# A minibinder against an AsnC family regulator

The target, an AsnC family transcriptional regulator from Flammeovirga: MDITHAQLDTMDIQVLSHLKEDGRKSFTDISNEMNVSVGMIRNRYQKLVESKILHIVGWADPLKVGLEAYARLNLKVHPAEKINTVCDQLVKIPEVSFVAITSGNYNIEINMTCKNNKHLLDTVISKVHAIEGITDSNTTMYMDVRKWAAHAIEHADTVEK

The starting binder, 66 residues long: HRKYSAEEYERWKRNAEQLDEVMREYRKEKRENGGLDKEKLEEFKEKLREKLDPEFAEAAVEALDQ

Modelled complex:
């Protein structure tokens, strides 16, 4: 049992770090930089992908492809038993790029990227507010995004020895 | 890095706040009365036209008709 979801060793972190930097980096290049066999890198990669720890995806900057409206909505849901059902509906909305259950005065936070403000308002009113259970919202427009989400993984706990 | 003016910032803030306020009232009315009749729906559309900048108001009104 080499890897569990929560137990990564130093080599796993190094492989993840290389692929975070360049998701198309070849196993040969990684193996040379780490001074290990290509086979070892391939085996580590495969297990990280199969365990859903590593995802290799293409990411496009929404603004540069013409998605010029970006907003966050905080939503209140009542009764609380509807929170999961509301989330299930929200994740199906293509314009919604992030859904999280939150603590505090609101229950759910979503991010939305849309072509323009008309598209954003249409989606908010016709799709988000159409969901039964939502009783209040707080809408925040993103004026300028300075850093997109990127998780630093160098701090992850490792299993040694 | 996107530049924006203080006027642009305040316009976005105001329109988002007004939208949230109107939608809160709309959802409350719809919930408490089991729906909205045509007269009440038109009242909310007019409220959106009054409170939002024209380009936002038109989009919001069109969305309510759906």
């Amino acid at each position: 049992m080499d890897i569990t979801h929560a137990q990564l060793d130093t080599m796993d972190i190094q492989v993840l770090s290389h692929l975070k930097e360049d998701g198309r980096k070849s196993f040969t290049d990684i193996s040379n930089e780490m001074n290990v066999s290509v086979g070892m890198i391939r085996n580590r990669y495969q297990k990280l992908v199969e365990s859903k720890i590593l995802h290799i995806v293409g990411w496009a900057d929404p603004l540069k492809v013409g998605l010029e409206a970006y907003a966050r909505l905080n939503l209140k849901v009542h009764p609380a038993e509807k929170i999961n059902t509301v989330c299930d509906q929200l994740v199906k909305i293509p314009e919604v790029s992030f859904v999280a259950i939150t603590s505090g005065n609101y229950n759910i936070e979503i991010n939305m990227t849309c072509k323009n403000n008309k598209h954003l308002l249409d989606t908010v009113i016709s799709k988000v507010h159409a969901i039964e259970g939502i009783t209040d919202s707080n809408t925040t427009m993103y004026m300028d995004v300075r850093k997109w989400a990127a998780h630093a993984i160098e701090h992850a706990d490792t299993v040694e020895k | 890095h996107r530049k924006y003016s203080a006027e642009e910032y305040e316009r976005w803030k105001r329109n988002a706040e007004q939208l949230d306020e109107v939608m809160r009232e709309y959802r409350k009315e719809k919930r408490e009365n089991g729906g909205l009749d045509k007269e009440k729906l038109e009242e909310f559309k007019e409220k959106l036209r009054e409170k939002l900048d024209p380009e936002f108001a038109e989009a919001a009104v069109e969305a309510l008709d759906q």

The site on the target comprised a helical face from N117 to H129, a strand from T135 to M141, and a loop carrying M143, D144 and R146. Binder helix 1 ran along the strand, helix 3 met the helical face, and the binder's N-terminal loop lay against the target loop. Every structure and binding outcome described here was computed rather than measured.

## Helix 1 along the target strand

If W12→Y/M23→L was introduced into the starting binder, binding was predicted to weaken. Binder W12 had rested against target N117, M141 and M143, and binder M23 against target I125 and H129. Both replacements shortened the reach of a hydrophobic side chain, but the variant could not be placed reliably, and neither mutation could be blamed alone.

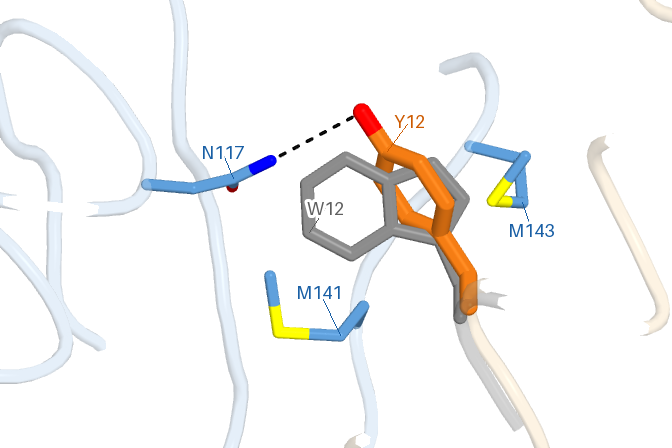
W12→Y beside target N117, M141 and M143, with the old side chain gray, the new one orange and target residues blue. These views use one predicted model apiece and draw its polar contacts as dashes; the discussion ignores those that don't recur across predictions.

On D20→N, predicted binding went down sharply. Binder D20 had lain against target S137, N138 and T139, hydrogen bonding to S137 and to both the side chain and backbone of T139. Asparagine keeps the size but removes the charge and swaps an acceptor oxygen for a donor group, which suggested that this site needed a carboxylate.

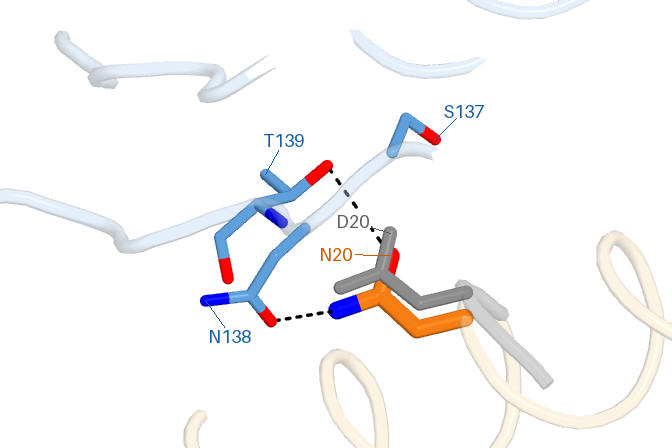
D20→N beside target S137, N138 and T139.

A16→L/R24→K was expected to strengthen the complex, and this variant became the running best. Binder A16 had touched only target T139, whereas leucine also reached T140 and M141. Lysine at binder position 24 kept the salt bridge to target D136. Although binder L19 lost contact with target L121, and binder F56 with target N117, fuller coverage of the strand plausibly explained the gain. Neither mutation was tested alone.

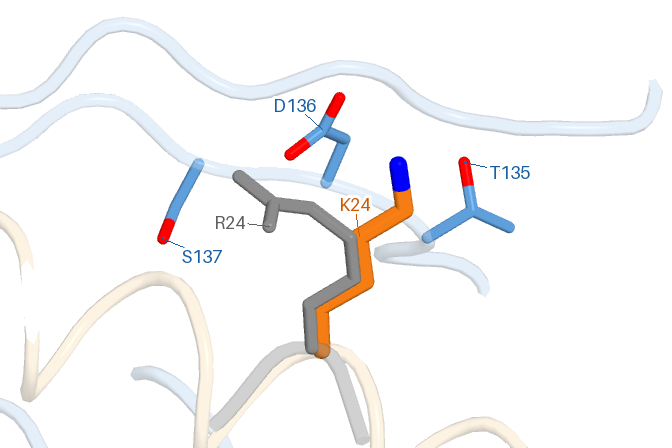
R24→K beside target T135, D136 and S137.

With R2→K/D20→Y applied, modelled binding was greatly reduced. In the running best, binder R2 hydrogen bonded to the backbone of target E68 and, through its own backbone, to target D144. Lysine preserved the positive charge, but tyrosine put a bulky neutral ring where aspartate had fitted against the strand. Crowding there may explain why no dependable binding arrangement emerged.

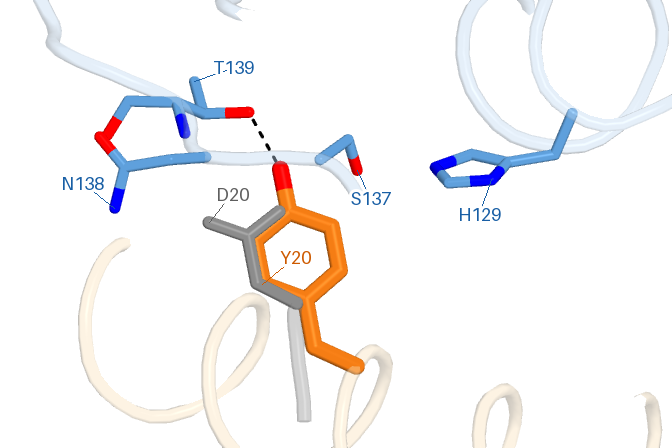
D20→Y beside target H129, S137, N138 and T139.

Following R2→K/D20→N, the computed complex showed severely impaired binding and an uncertain geometry. Asparagine at binder position 20 had already been very costly alone, so disturbed hydrogen bonding to target S137 and T139 could account for the result. Little could be learned about the lysine.

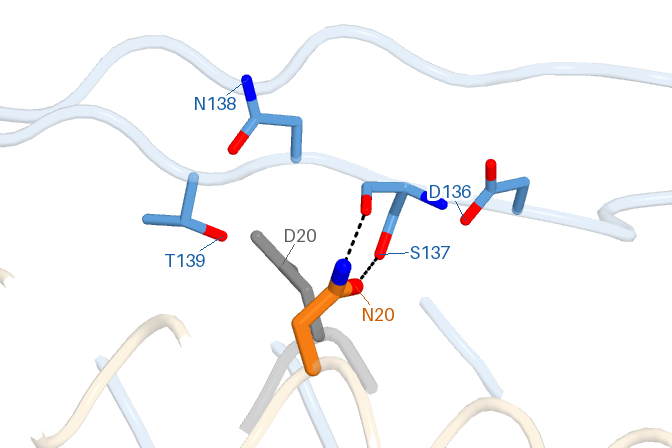
D20→N beside target D136, S137, N138 and T139.

## The helical face and the N-terminal loop

If the binder was given R27→N/A63→L, it was predicted to bind far worse. Binder R27 had hydrogen bonded to the backbone of target I134, while the small binder A63 sat against target D122 and I125. Asparagine might have fallen short of that backbone, or leucine might have wedged the helices apart. Without a trustworthy structure, the cause stayed open.

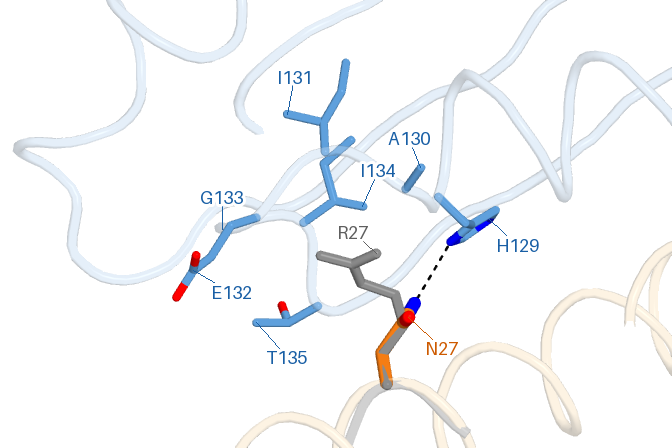
R27→N beside the target stretch from H129 to T135.

If Y4→R/E62→A was introduced, binding was expected to weaken greatly. Binder Y4 had leaned on target M143 and D144, and binder E62 had formed a salt bridge with target K118. The variant gave up an aromatic surface and a charge pair together, and either loss could have left it without a clear position on the target.

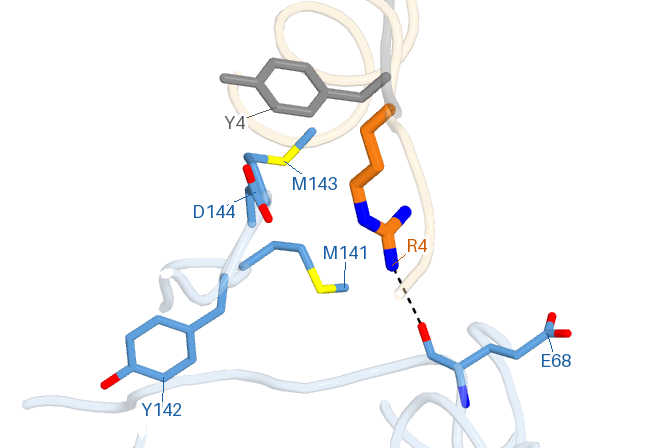
Y4→R beside target E68 and M141 through D144.

On R2→M/L16→V, computed binding went down. Methionine made no lasting target contact in place of arginine's hydrogen bonds, and the shorter valine kept target T139 and M141 but missed T140. Binder K3 gained contact with target D144, while binder H1 lost target R146 and binder W12 lost target L120. Looser contact at both loop and strand probably contributed.

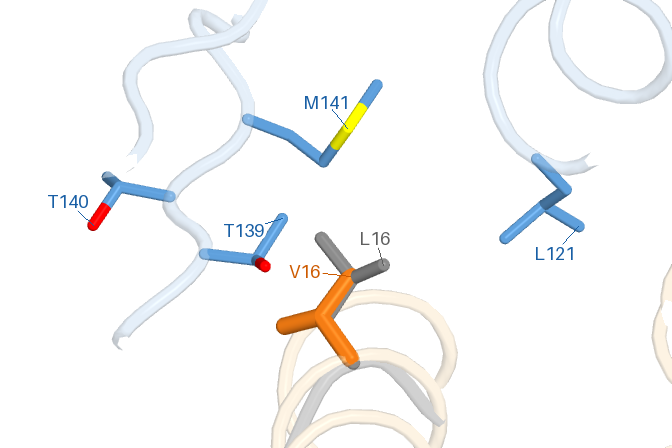
L16→V beside target L121, T139, T140 and M141.

R2→V/E55→Y was expected to weaken the complex. Binder E55 had only grazed target N117, and neither new side chain engaged the target consistently. As with methionine at binder position 2, the hydrogen bonds to target E68 and D144 disappeared, and binder H1 parted from target R146. The repetition suggested that arginine helped hold the binder's loop in place.

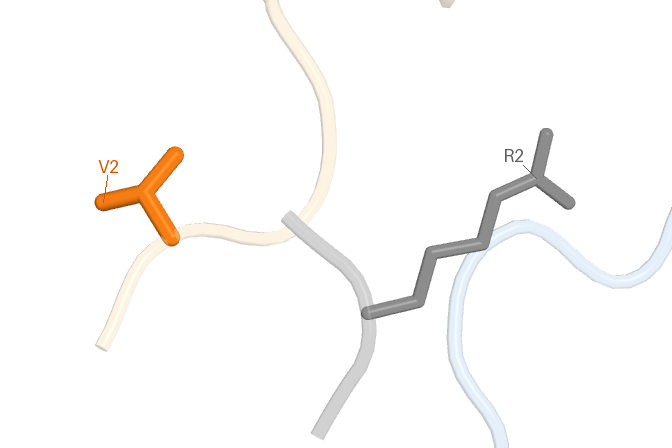
R2→V, with the old binder laid onto the new pose and no target residue near enough to draw.

## The strand and its flanking surfaces

With D20→E applied, predicted binding was greatly reduced, and the binder had no well-defined placement. Glutamate retains the charge but carries it one methylene farther out. Charge alone therefore seemed insufficient: target S137 and T139 apparently required a carboxylate at the reach of aspartate.

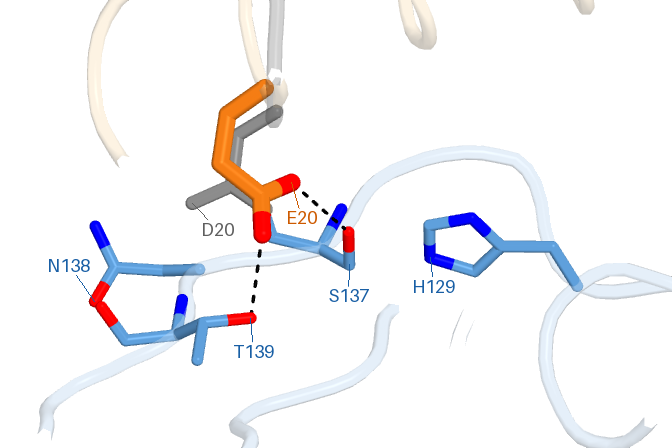
D20→E beside target H129, S137, N138 and T139.

Following Y4→L/A60→E, the modelled complex showed much poorer binding, with no reliable new contacts to inspect. Leucine removed the ring that had met target M143 and D144. Binder A60 had just brushed target I125, so glutamate may also have pushed a charge against a hydrophobic surface, where shedding water is costly.

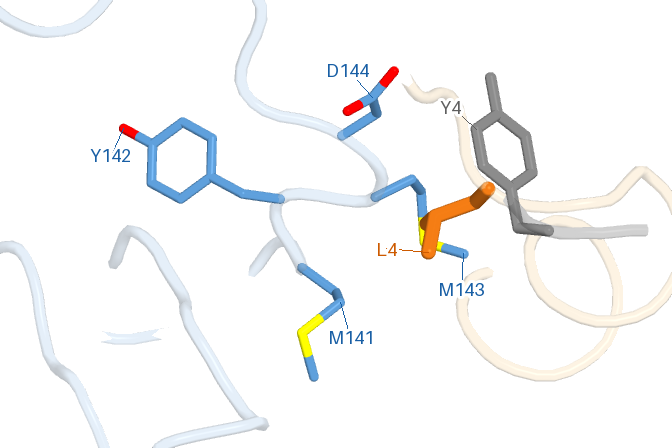
Y4→L beside target M141 through D144, with the variant laid onto the earlier design's pose.

Given W12→M/F56→Q, the binder was predicted to bind far worse. Binder W12 had covered target N117, L120, M141 and M143, and binder F56 had met target L121. Exchanging both rings for flexible side chains, one of them polar, probably left this largely hydrophobic patch poorly covered, though the new structure was too uncertain to confirm it.

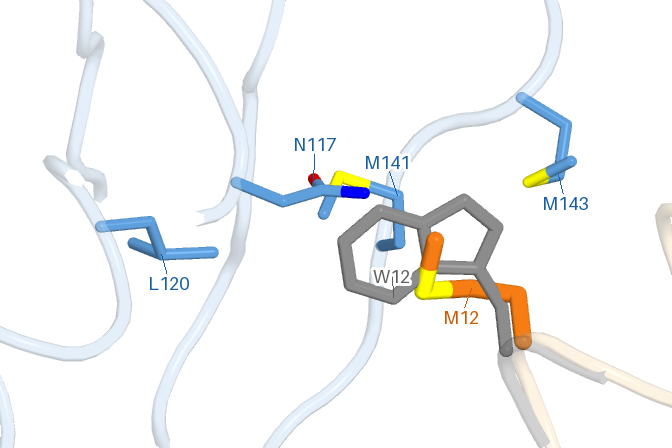
W12→M beside target N117, L120, M141 and M143.

If D20→G was introduced, computed binding weakened drastically and no convincing complex formed. Glycine has no side chain to offer target S137 and T139, and it also tends to destabilize helices. The result agreed with the earlier replacements in pointing to a specific need for aspartate.

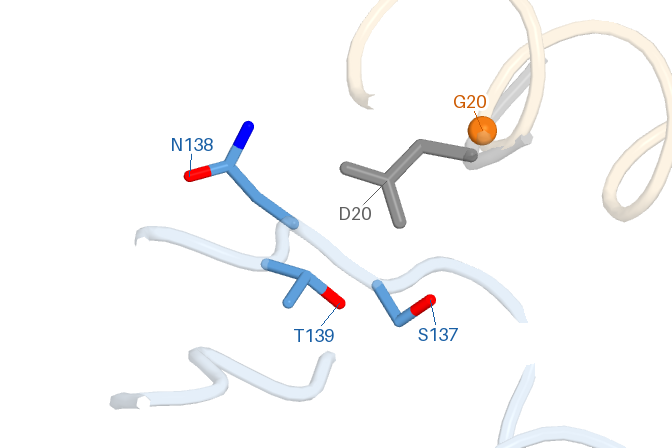
D20→G beside target S137, N138 and T139.

On R2→N/A63→E, predicted binding fell steeply. Asparagine may have been too short to reach the backbone of target E68. Glutamate at binder position 63 brought bulk and negative charge to where alanine had met target D122 and I125, inviting crowding and repulsion. Both readings remained inferences, since the binder's position was unresolved.

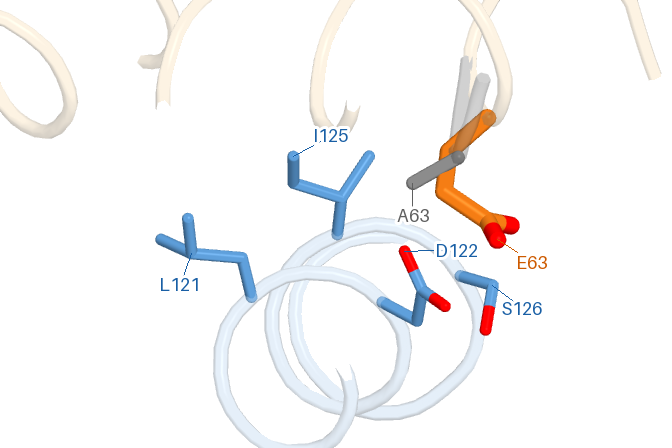
A63→E beside target L121, D122, I125 and S126.

Y4→F/L16→A was expected to weaken the complex greatly, and it yielded no secure arrangement. Alanine gave up leucine's reach to target T140 and M141, while phenylalanine removed the hydroxyl from the ring beside target M143 and D144. Because the starting binder had tolerated A16, that hydroxyl may have mattered, but the contacts did not explain so large a loss.

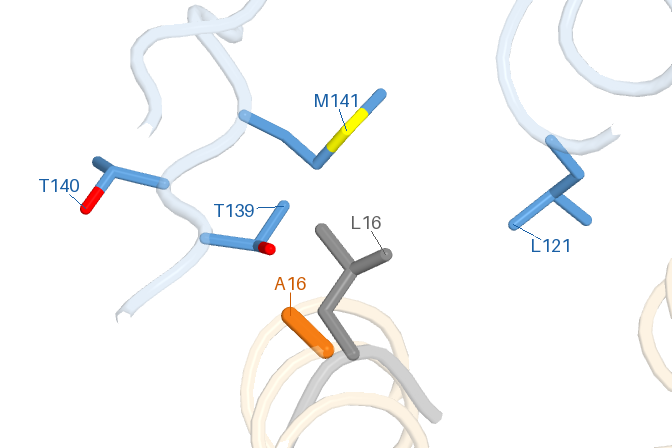
L16→A beside target L121, T139, T140 and M141.

## The rim around target S126 and H129

With R27→V applied, modelled binding was enhanced, and the mutation joined A16→L/R24→K in the running best. Valine gave up the hydrogen bond to the backbone of target I134 and settled against target H129 and T135. The backbone of binder A63 also gained a hydrogen bond to target S126. A compact nonpolar side chain perhaps allowed closer seating than the long, flexible arginine.

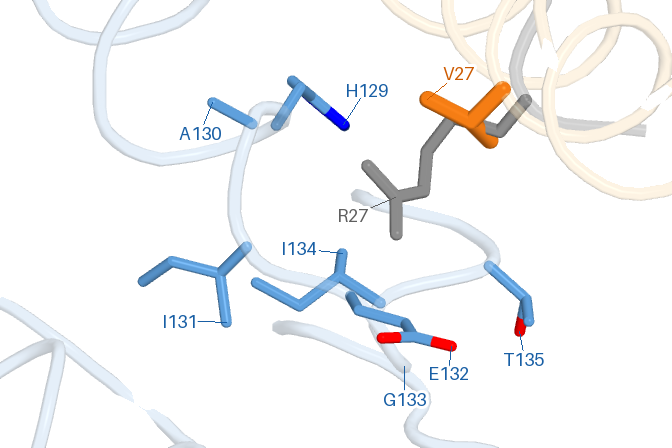
R27→V beside the target stretch from H129 to T135.

Following Q66→N, the complex showed about the same predicted binding, and the mutation was not kept. Binder Q66 had hydrogen bonded to target D122, whereas the shorter asparagine only skimmed target S126. A hydrogen bond at a mobile chain end competes with water, so this one was probably worth little.

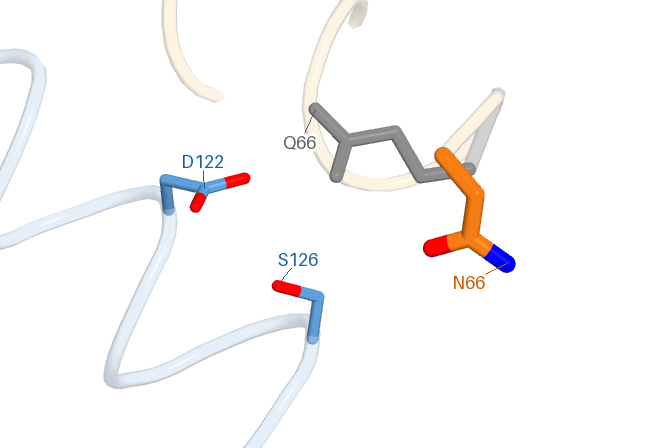
Q66→N beside target D122 and S126.

## The patch around target N117 and M143

If the binder was given Y9→I/W12→Y, it was predicted to bind better, and both mutations were carried forward. Binder Y9 had scarcely reached target M143, but isoleucine rested against it. Binder Y12 retained the contacts with target N117, M141 and M143 and added a hydrogen bond to N117, which binder F56 now touched again. W12→Y had fared worse when paired with M23→L in the starting binder, so its partner mutation or the surrounding sequence evidently mattered.

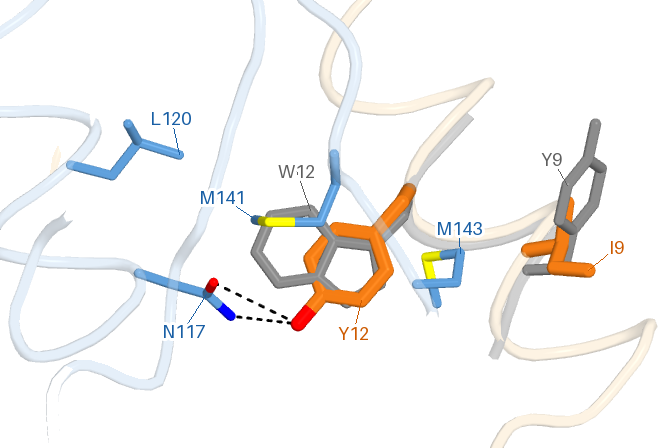
Y9→I/W12→Y beside target N117, L120, M141 and M143.

If Y12→F/K24→R was introduced, binding was predicted to weaken. Phenylalanine kept the ring contacts but lost the hydrogen bond to target N117, while arginine preserved the salt bridge to target D136. Target N117 also lost its hydrogen bond with binder E55 and its contact with binder F56, and binder L19 left target L121. The missing hydroxyl seemed the likelier cause, although it was not isolated.

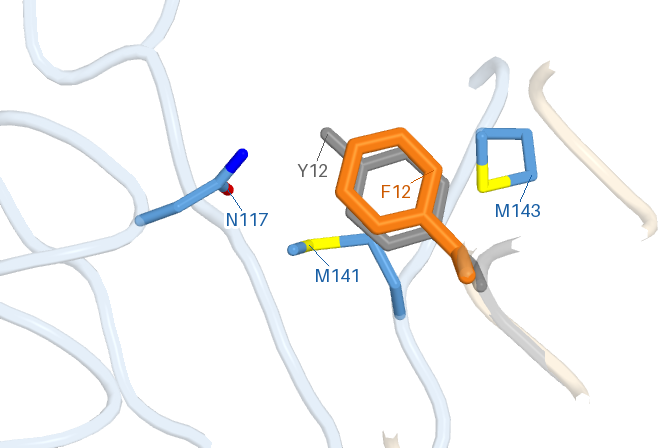
Y12→F beside target N117, M141 and M143.

## The interface as a whole

The best design overall carried Y9→I/W12→Y/A16→L/R24→K/R27→V. Its interface was modelled with confidence, and it was predicted to bind far better than the starting binder.

Its sequence: HRKYSAEEIERYKRNLEQLDEVMKEYVKEKRENGGLDKEKLEEFKEKLREKLDPEFAEAAVEALDQ

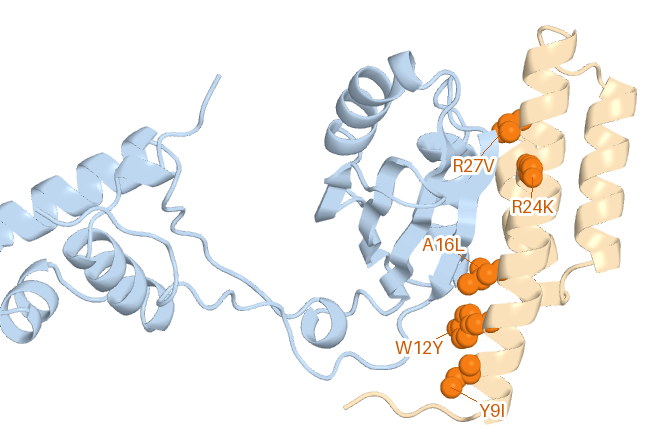
The whole final complex, with the target pale blue, the binder pale orange and side chains that differ from the start as orange spheres.

Along the target strand, the predictions most clearly favored aspartate at binder position 20, hydrogen bonded to target S137 and T139. Around it they favored binder L16 over target T139 and T140, a positive side chain at binder position 24 opposite target D136, and the compact binder V27 against target H129 and T135.

Toward the target loop, they favored hydrophobic contact from binder I9 to target M143, and tyrosine at binder position 12, which offered both a ring and a hydrogen bond to target N117. Binder R2 and Y4 were best retained, hydrogen bonding in the final design to the backbone of target E68 and to target R146, respectively. On the helical face, the nonpolar binder residues L19, M23, F56, A59, A63 and L64 covered target L121 and I125, while binder E62 paired with target K118.

The predictions argued most firmly against replacing binder D20, even with asparagine or glutamate. More tentatively, because the evidence came from paired mutations, they argued against shrinking binder L16, removing the rings at binder positions 4, 12 and 56, and putting bulk or negative charge in place of binder A60 or A63.